A tryptophan at the very end of the target chain is the landmark of this site, offering a broad aromatic face next to an exposed stretch of backbone. The target is a DUF2958 domain-containing protein from Bacillus, and the design is an 84-residue minibinder. The structures and outcomes below all come from a computational model, so they are plausible predictions that no experiment has checked.

Target sequence: MELITKSIIENTPGLYETEETPIGEKVVTAKYFAGAFTWYMTEYDPKTKIAYGYVDNLSDPMLSEWGTFSIQEFEDYNKTNSFPMIERDLYFDPVKFKELKIPGMW

Starting binder: EIEFEVYVVKKEDGGYMVIAKAEDPEYIRKYAVYKDKDGNVSFKAKQRPKDKQGGSKFIEVSEETKEQLLKVYDEAVEEYKKLQ

Here is the predicted structure of the unmutated complex.
């Protein structure tokens, strides 16, 4: 499955471009998941394949945090037939972070 | 007295984790209280500056806050169980 689409590239600000946007107002343009982890993308650099967003850890919500993650590392991980594979939520529509109402979001 | 936004997470081992979020004008704080099925209790807390993504760090939980969090834990878990 493709983890990055043309639509995601076109609709996602580059790294640091939402720095002045309040956290709740940032638009989440892609959602990824594997096991207890969910990644909500708000920024992406297609040259480096580095994304920025909210990483939600359902196993330990104290570890849920904003940070960078590498789409290249996701792709490399999936090539190893590892389980669970990292998947993109195909039915996810862009939405402001505050509207997700993620338990323990900060 | 701290006002908390509270959630309950039931763990696979049968214990419960209560997440309590609070803020003041400068910081957002997130606390966790975990009791396992045998009654062992642990506390964690993080804080981060408001309106910034970064600068979060674990902080110590005062004994006064631990006492408040235990009361929050009991009430939250009791309510969670009633809704099941």
């Amino acid at each position: 499955m493709e983890l990055i689409t043309k639509s995601i590239i076109e609709n996602t600000p580059g790294l640091y471009e939402t720095e002045e946007t309040p956290i709740g107002e940032k638009v989440v343009t892609a959602k990824y998941f594997a096991g207890a982890f969910t990644w909500y993308m708000t920024e992406y650099d297609p040259k480096t394949k580095i994304a920025y967003g909210y990483v939600d850890n359902l196993s330990d919500p104290m570890l849920s945090e904003w940070g960078t993650f590498s789409i290249q590392e996701f792709e490399d991980y999936n090539k190893t037939n590892s389980f669970p594979m990292i998947e993109r939520d195909l039915y996810f529509d862009p939405v402001k972070f505050k509207e997700l109402k993620i338990p323990g979001m900060w | 007295e701290i006002e908390f936004e509270v959630y309950v997470v039931k763990k696979e081992d049968g214990g419960y984790m209560v997440i309590a979020k609070a803020e003041d004008p400068e910081y957002i704080r997130k606390y966790a209280v975990y009791k396992d099925k045998d009654g062992n209790v642990s506390f964690k807390a993080k804080q981060r500056p408001k309106d910034k993504q970064g600068g979060s760090k674990f902080i110590e939980v005062s004994e006064e806050t631990k006492e408040q969090l235990l009361k929050v834990y009991d009430e939250a878990v009791e309510e969670y169980k009633k809704l099941q």

That tryptophan is the target's Trp106, and it shares the site with a short helical segment containing Pro61 and Met62. The binder meets both with a face of beta strands. Its Ile28, Lys30, Lys46, Arg48 and Ser56 gather around Trp106, while its Ile19, Lys30, Ala32 and Lys46 lie against Met62.

Each round applies its mutations to the baseline, meaning the best design so far. All mutations are in the binder.

Round 1 tries A45E, which ranks about level with the baseline. Ala45, on the binder's fourth strand, only grazes the target's Met62, and glutamate does the same, so the added charge finds no partner. Elsewhere, binder Gly54 gains a backbone hydrogen bond to the target's Glu65 and binder Gln53 stops resting on the target's Tyr52. The starting design stays.

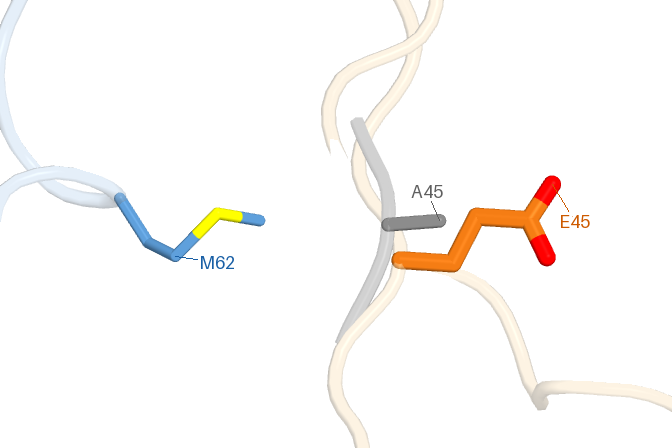
A45E beside the target's Met62, with the old side chain in gray, the new one in orange and the target in blue. In every panel, a dashed line is a polar contact in that particular model; the description keeps to bonds found in a majority of the models.

In round 2, V9T/K46R ranks worse. Val9, on the first strand, just brushes the target's Pro61. Lys46, on the fourth, hydrogen-bonds to the backbone of Met62, lies against Met62 and Trp106, and forms a salt bridge with Glu65. Arginine keeps the charge, but its wider tip may not fit there. The model cannot place this variant reliably, so there are no new contacts to inspect, and neither mutation can be singled out.

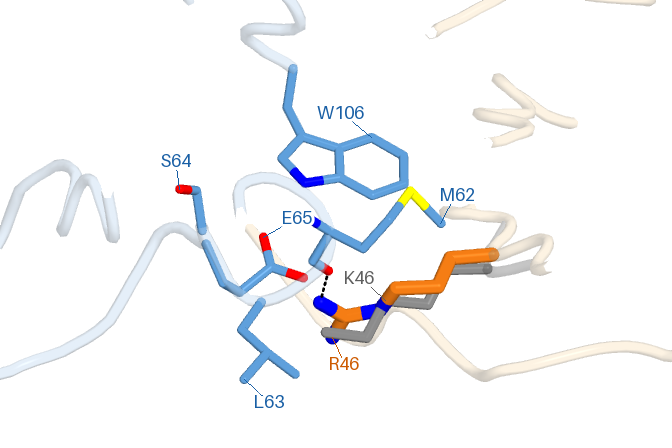
K46R among the target's Met62, Leu63, Ser64, Glu65 and Trp106.

Round 3 brings V9E/R48L, which is predicted to diminish binding. Arg48, on the fourth strand, rests against the target's Trp106 and donates a hydrogen bond to its backbone. Leucine could offer packing, but its side chain has no donor and no charge. Glu9 also puts an acid near the nonpolar Pro61. Either could contribute, and no dependable pose emerges to distinguish them.

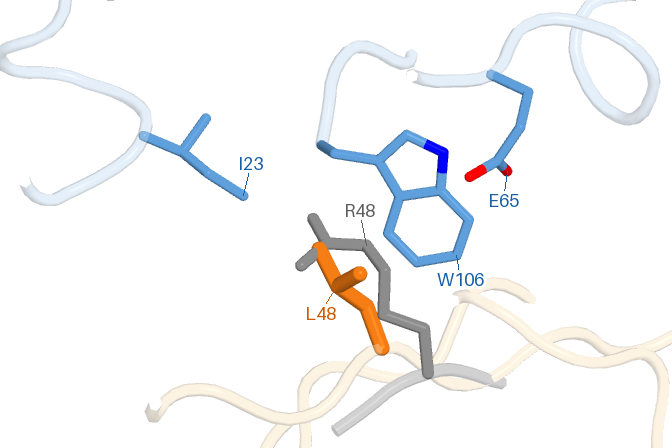
R48L with the target's Ile23, Glu65 and Trp106.

I19V/R48I, in round 4, is expected to hurt. Ile19 sits on the second strand against the target's Pro61 and Met62, and valine is one carbon smaller, which may loosen that fit. Isoleucine at 48 cannot make arginine's hydrogen bond to Trp106. Both explanations are inferences, since the variant's position on the target is uncertain.

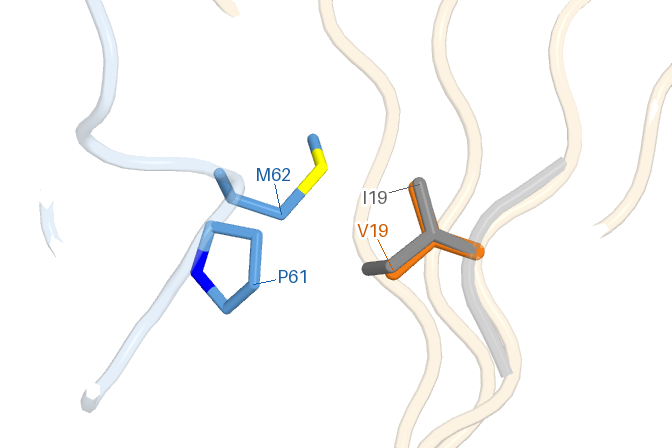
I19V near the target's Pro61 and Met62, with the variant laid onto the earlier design's pose.

Round 5 tests Y7E/R48K, and the ranking is essentially unchanged. Lys48 keeps both the packing and the backbone hydrogen bond at the target's Trp106, which suggests that a long, positive donor is what this spot needs. On the first strand, Tyr7 covers the target's Pro103 and Gly104, whereas Glu7 stays against Pro103 and hydrogen-bonds to the Gly104 backbone. Binder Met17 also reaches Pro61, and Ile19 and Lys30 reach Gly104. These additions bring no net gain, so the pair is not kept.

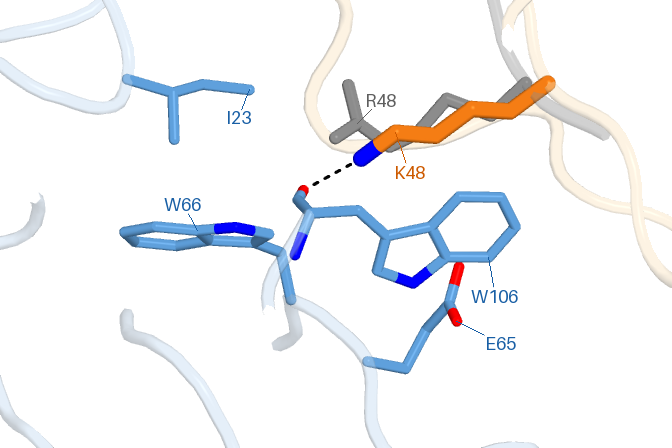
R48K with the target's Ile23, Glu65, Trp66 and Trp106.

With Q47F/R48M in round 6, the design ranks worse. Gln47, on the fourth strand, has only a glancing contact with the target's Trp106. Methionine at 48 is long and flexible like lysine, but uncharged and unable to donate the hydrogen bond, so length alone may be insufficient. The model finds no convincing placement, and the bulky Phe47 could share the blame.

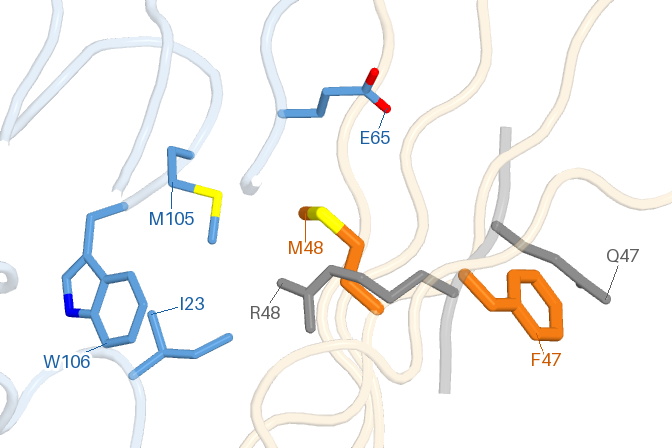
R48M and Q47F near the target's Ile23, Glu65, Met105 and Trp106.

Round 7 combines Y7H/R48L and is predicted to destabilize the complex. Histidine puts a smaller, more polar ring where Tyr7 meets the target's Pro103 and Gly104, and leucine again removes the donor facing Trp106. The binding arrangement is unresolved. Every nonpolar replacement of Arg48 has fared badly beside a different partner, which implicates that position without isolating it.

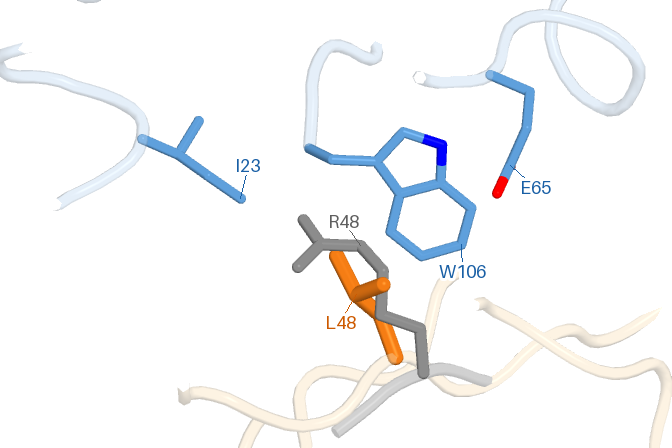
R48L alongside the target's Ile23, Glu65 and Trp106.

Round 8, I28M/K46H, is expected to hurt. Ile28, on the third strand, gives the target's Trp106 a compact nonpolar surface to lean on, and methionine is floppier. Histidine at 46 is shorter than lysine and mostly neutral, so it would struggle to serve both the Met62 backbone and Glu65. Without a trustworthy pose, these remain chemical guesses.

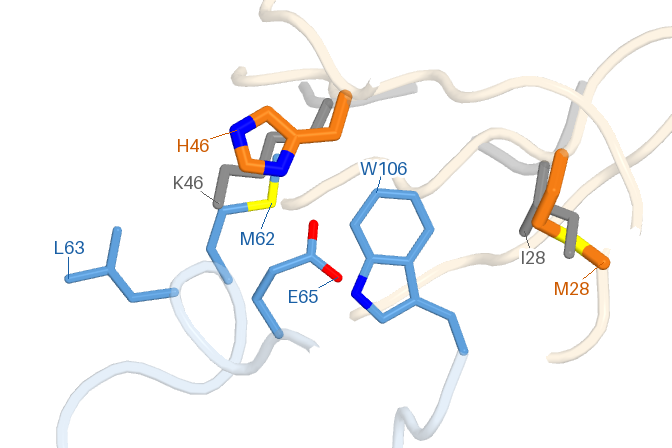
K46H and I28M with the target's Met62, Leu63, Glu65 and Trp106.

For round 9 the mutations are K30V/F58L, and they rank worse. Lys30, on the third strand, ties the two parts of the site together. It hydrogen-bonds to the backbones of the target's Pro61 and Gly104 while lying against Met62 and Trp106. Valine lacks both the reach and the amine. Phe58, in a loop, only skims Met62, so Lys30 is the likelier cause, though the variant cannot be placed well enough to check.

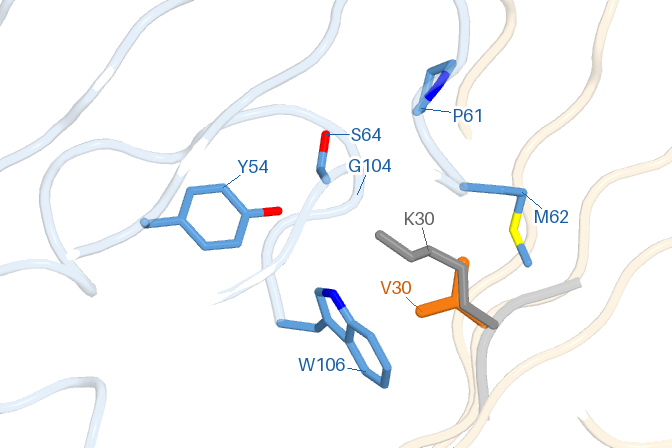
K30V among the target's Tyr54, Pro61, Met62, Ser64, Gly104 and Trp106.

Round 10 makes the single mutation Y7R, which is predicted to diminish binding. Here the loss belongs to position 7. A long, positive side chain replaces the ring over the target's Pro103 and Gly104, and may suit that tight stretch of backbone poorly. The model offers no settled pose to confirm this, and the starting design remains the baseline.

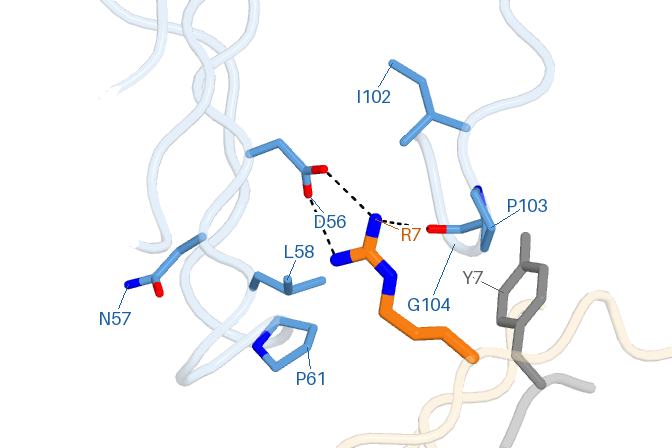
Y7R near the target's Asp56, Asn57, Leu58, Pro61, Ile102, Pro103 and Gly104.

Round 11 tries Y7S/I19L, which ranks better. Ser7 still touches the target's Pro103 and now hydrogen-bonds to the Gly104 backbone. Leu19 keeps Pro61 and Met62 and extends to Gly104. The binder's Met17, Lys30 and Lys44 gain packing against Pro61, Gly104 and Met62 respectively, while its Gln53 gives up packing against the target's Lys26 and Tyr52.

A small polar residue at 7 may let the sheet settle closer. However, Glu7 makes the same hydrogen bond without an overall gain, so that bond alone is an incomplete explanation. The pair shares the credit and becomes the baseline.

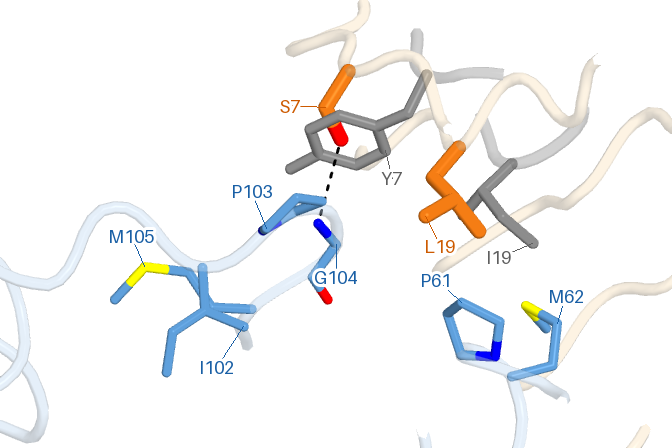
I19L and Y7S with the target's Pro61, Met62, Ile102, Pro103, Gly104 and Met105.

In round 12, R29Y/Q53R is predicted to boost binding. In the baseline, the loop residue Gln53 touches the target's Ile23 and hydrogen-bonds to its Lys26 and Tyr52. Arg53 instead lies against Tyr16 and Tyr52 and forms a salt bridge with Glu43. Aromatic rings beside an acid suit arginine's flat, charged tip, apparently enough to offset the nearby positive Lys26.

On the third strand, Arg29 has no lasting target contact and Tyr29 merely grazes Trp106. Binder Lys21 loses its hydrogen bond to the target's Met105 backbone. The contacts point toward Arg53, but it is not tested alone, and both mutations carry forward.

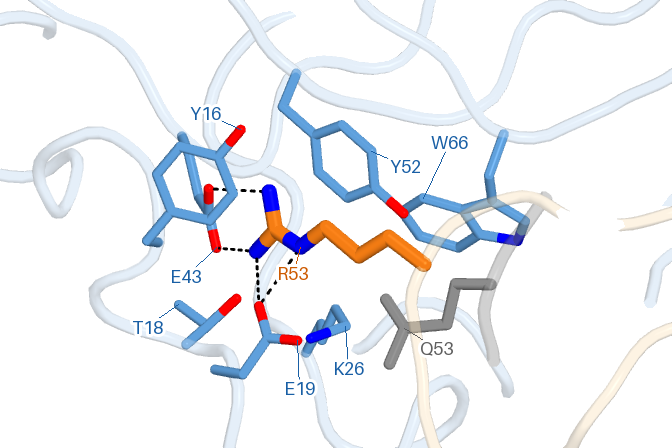
Q53R among the target's Tyr16, Thr18, Glu19, Lys26, Glu43, Tyr52 and Trp66.

K44R, the mutation in round 13, is predicted to stabilize the complex. Lys44, on the fourth strand, pairs with the target's Asp60 in the starting design, but in the current baseline it only rests on Met62. Arginine keeps that packing and restores the salt bridge, probably because its longer side chain and broad tip reach the acid more easily. This single mutation earns the credit and joins the baseline.

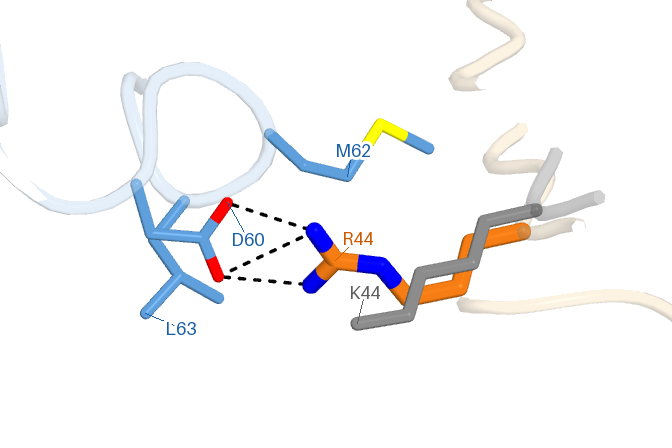
K44R with the target's Asp60, Met62 and Leu63.

Round 14 introduces Y34W/Y73H and ranks worse. Position 34 is on the third strand and 73 is in the helix, and neither holds a steady contact with the target before or after. Binder Lys11 loses its hydrogen bond to the target's Ser59 backbone. An indirect effect on the binder's fold is possible, but the contacts do not really explain the result.

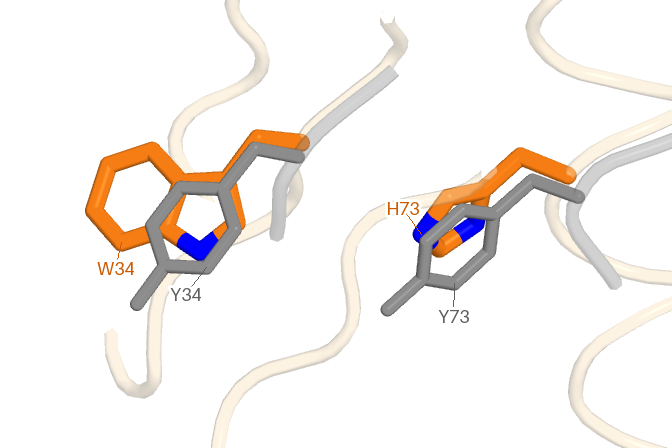
Y34W and Y73H, with no target residue close enough to be drawn.

Round 15 is S7V/K30T, which ranks far worse. The binder shifts on the target, and Val7 lands against Trp106, giving up serine's Pro103 contact and Gly104 hydrogen bond. Thr30 retains only the packing on Met62, losing lysine's links to Pro61, Gly104 and Trp106.

The damage spreads through the binder: Lys11 lets go of Ser59, Leu19 leaves Gly104, and Lys46 loses its salt bridge with Glu65, though it gains a hydrogen bond to the Ser64 backbone. Removing both hydrogen-bond partners of Gly104 plausibly lets the sheet slide.

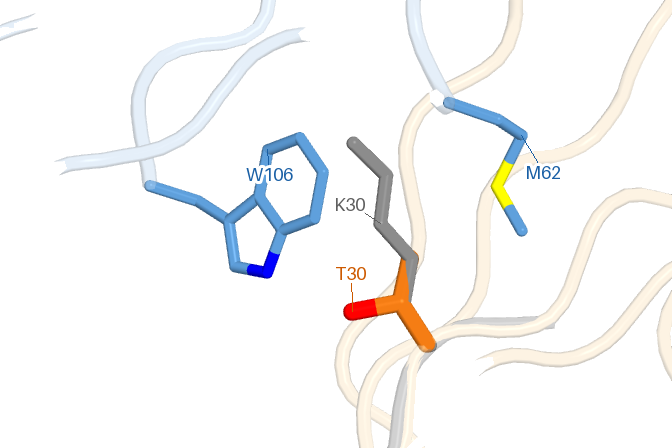
K30T with the target's Met62 and Trp106, with the old binder laid onto the new pose.

In round 16, S7V/Q47Y is expected to hurt badly. Val7 touches the target's Gly104 but has no hydroxyl to bond with it, and it loses Pro103. Tyr47 drops glutamine's faint contact with Trp106. Binder Lys30 loses its hold on Pro61 and Met62 and bonds to the Trp106 backbone, Leu19 moves from Gly104 to Trp106, and Lys46 picks up the Ser64 backbone.

Valine at 7 is common to both large losses, which makes it a strong suspect, although it has a partner mutation each time.

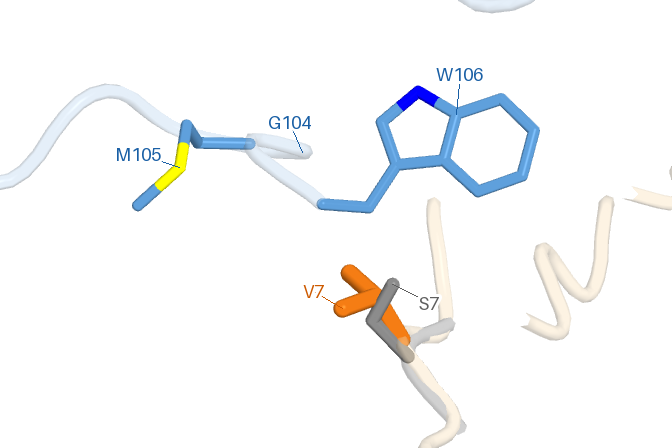
S7V with the target's Gly104, Met105 and Trp106, with the old binder laid onto the new pose.

Round 17 tests P25E, with no appreciable change in rank. This loop position makes no steady target contact as either proline or glutamate. Binder Lys30 adds a hydrogen bond to the target's Ser64 backbone without any clear benefit, and the baseline stays.

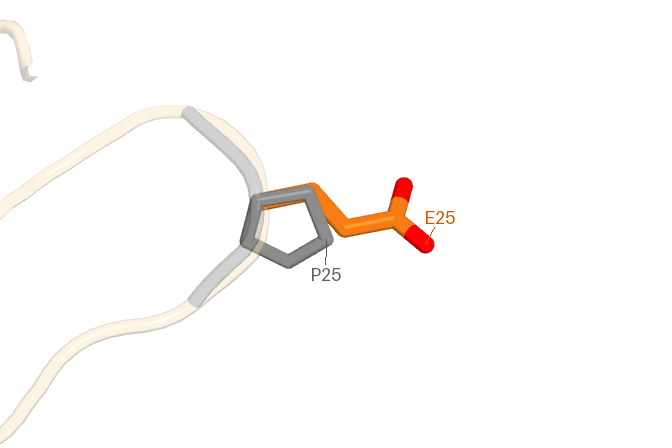
P25E, with no target residue close enough to be drawn.

The best design overall is the one from round 13, carrying Y7S/I19L/R29Y/K44R/Q53R. It ranks far better than the start, and the model is confident about its interface.

Final binder: EIEFEVSVVKKEDGGYMVLAKAEDPEYIYKYAVYKDKDGNVSFRAKQRPKDKRGGSKFIEVSEETKEQLLKVYDEAVEEYKKLQ

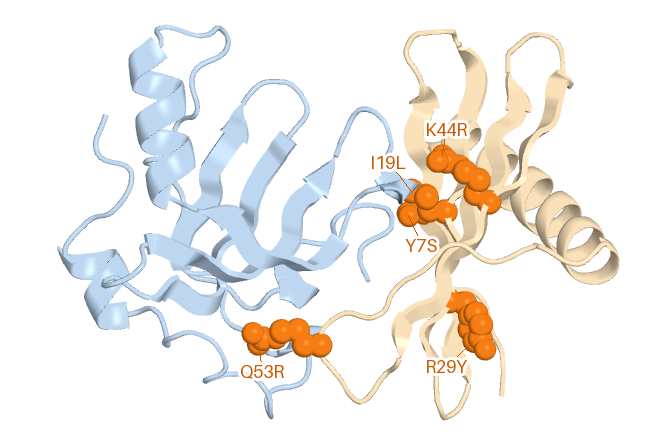
The whole final complex, with the target in pale blue, the binder in pale orange and the side chains that differ from the start as orange spheres.

For this target, the predictions favor long, positive side chains that lay their carbon stems against Met62 or Trp106 and hydrogen-bond to exposed backbone. In the binder, that means lysine at 30 and 46, and arginine or lysine at 48. Nonpolar support comes from Met17 and Leu19 at the target's Pro61, Ala32 and Phe58 at Met62, and Ile28 at Trp106.

Beside the target's Pro103 and Gly104, the favored combination is a small, polar serine at binder position 7 with leucine at 19. At the rim, the model prefers arginine at 44 to reach the target's Asp60. The best design also has arginine at 53, lying against the target's Tyr16 and Tyr52 and pairing with Glu19 and Glu43.

The predictions argue against arginine at 7 and, on the evidence of paired mutations, against valine at 7, short residues at 30, histidine or arginine at 46, and nonpolar residues at 48. Glutamate at 25 or 45 offers no predicted gain, and the result at 34 and 73 suggests care even with positions away from the target.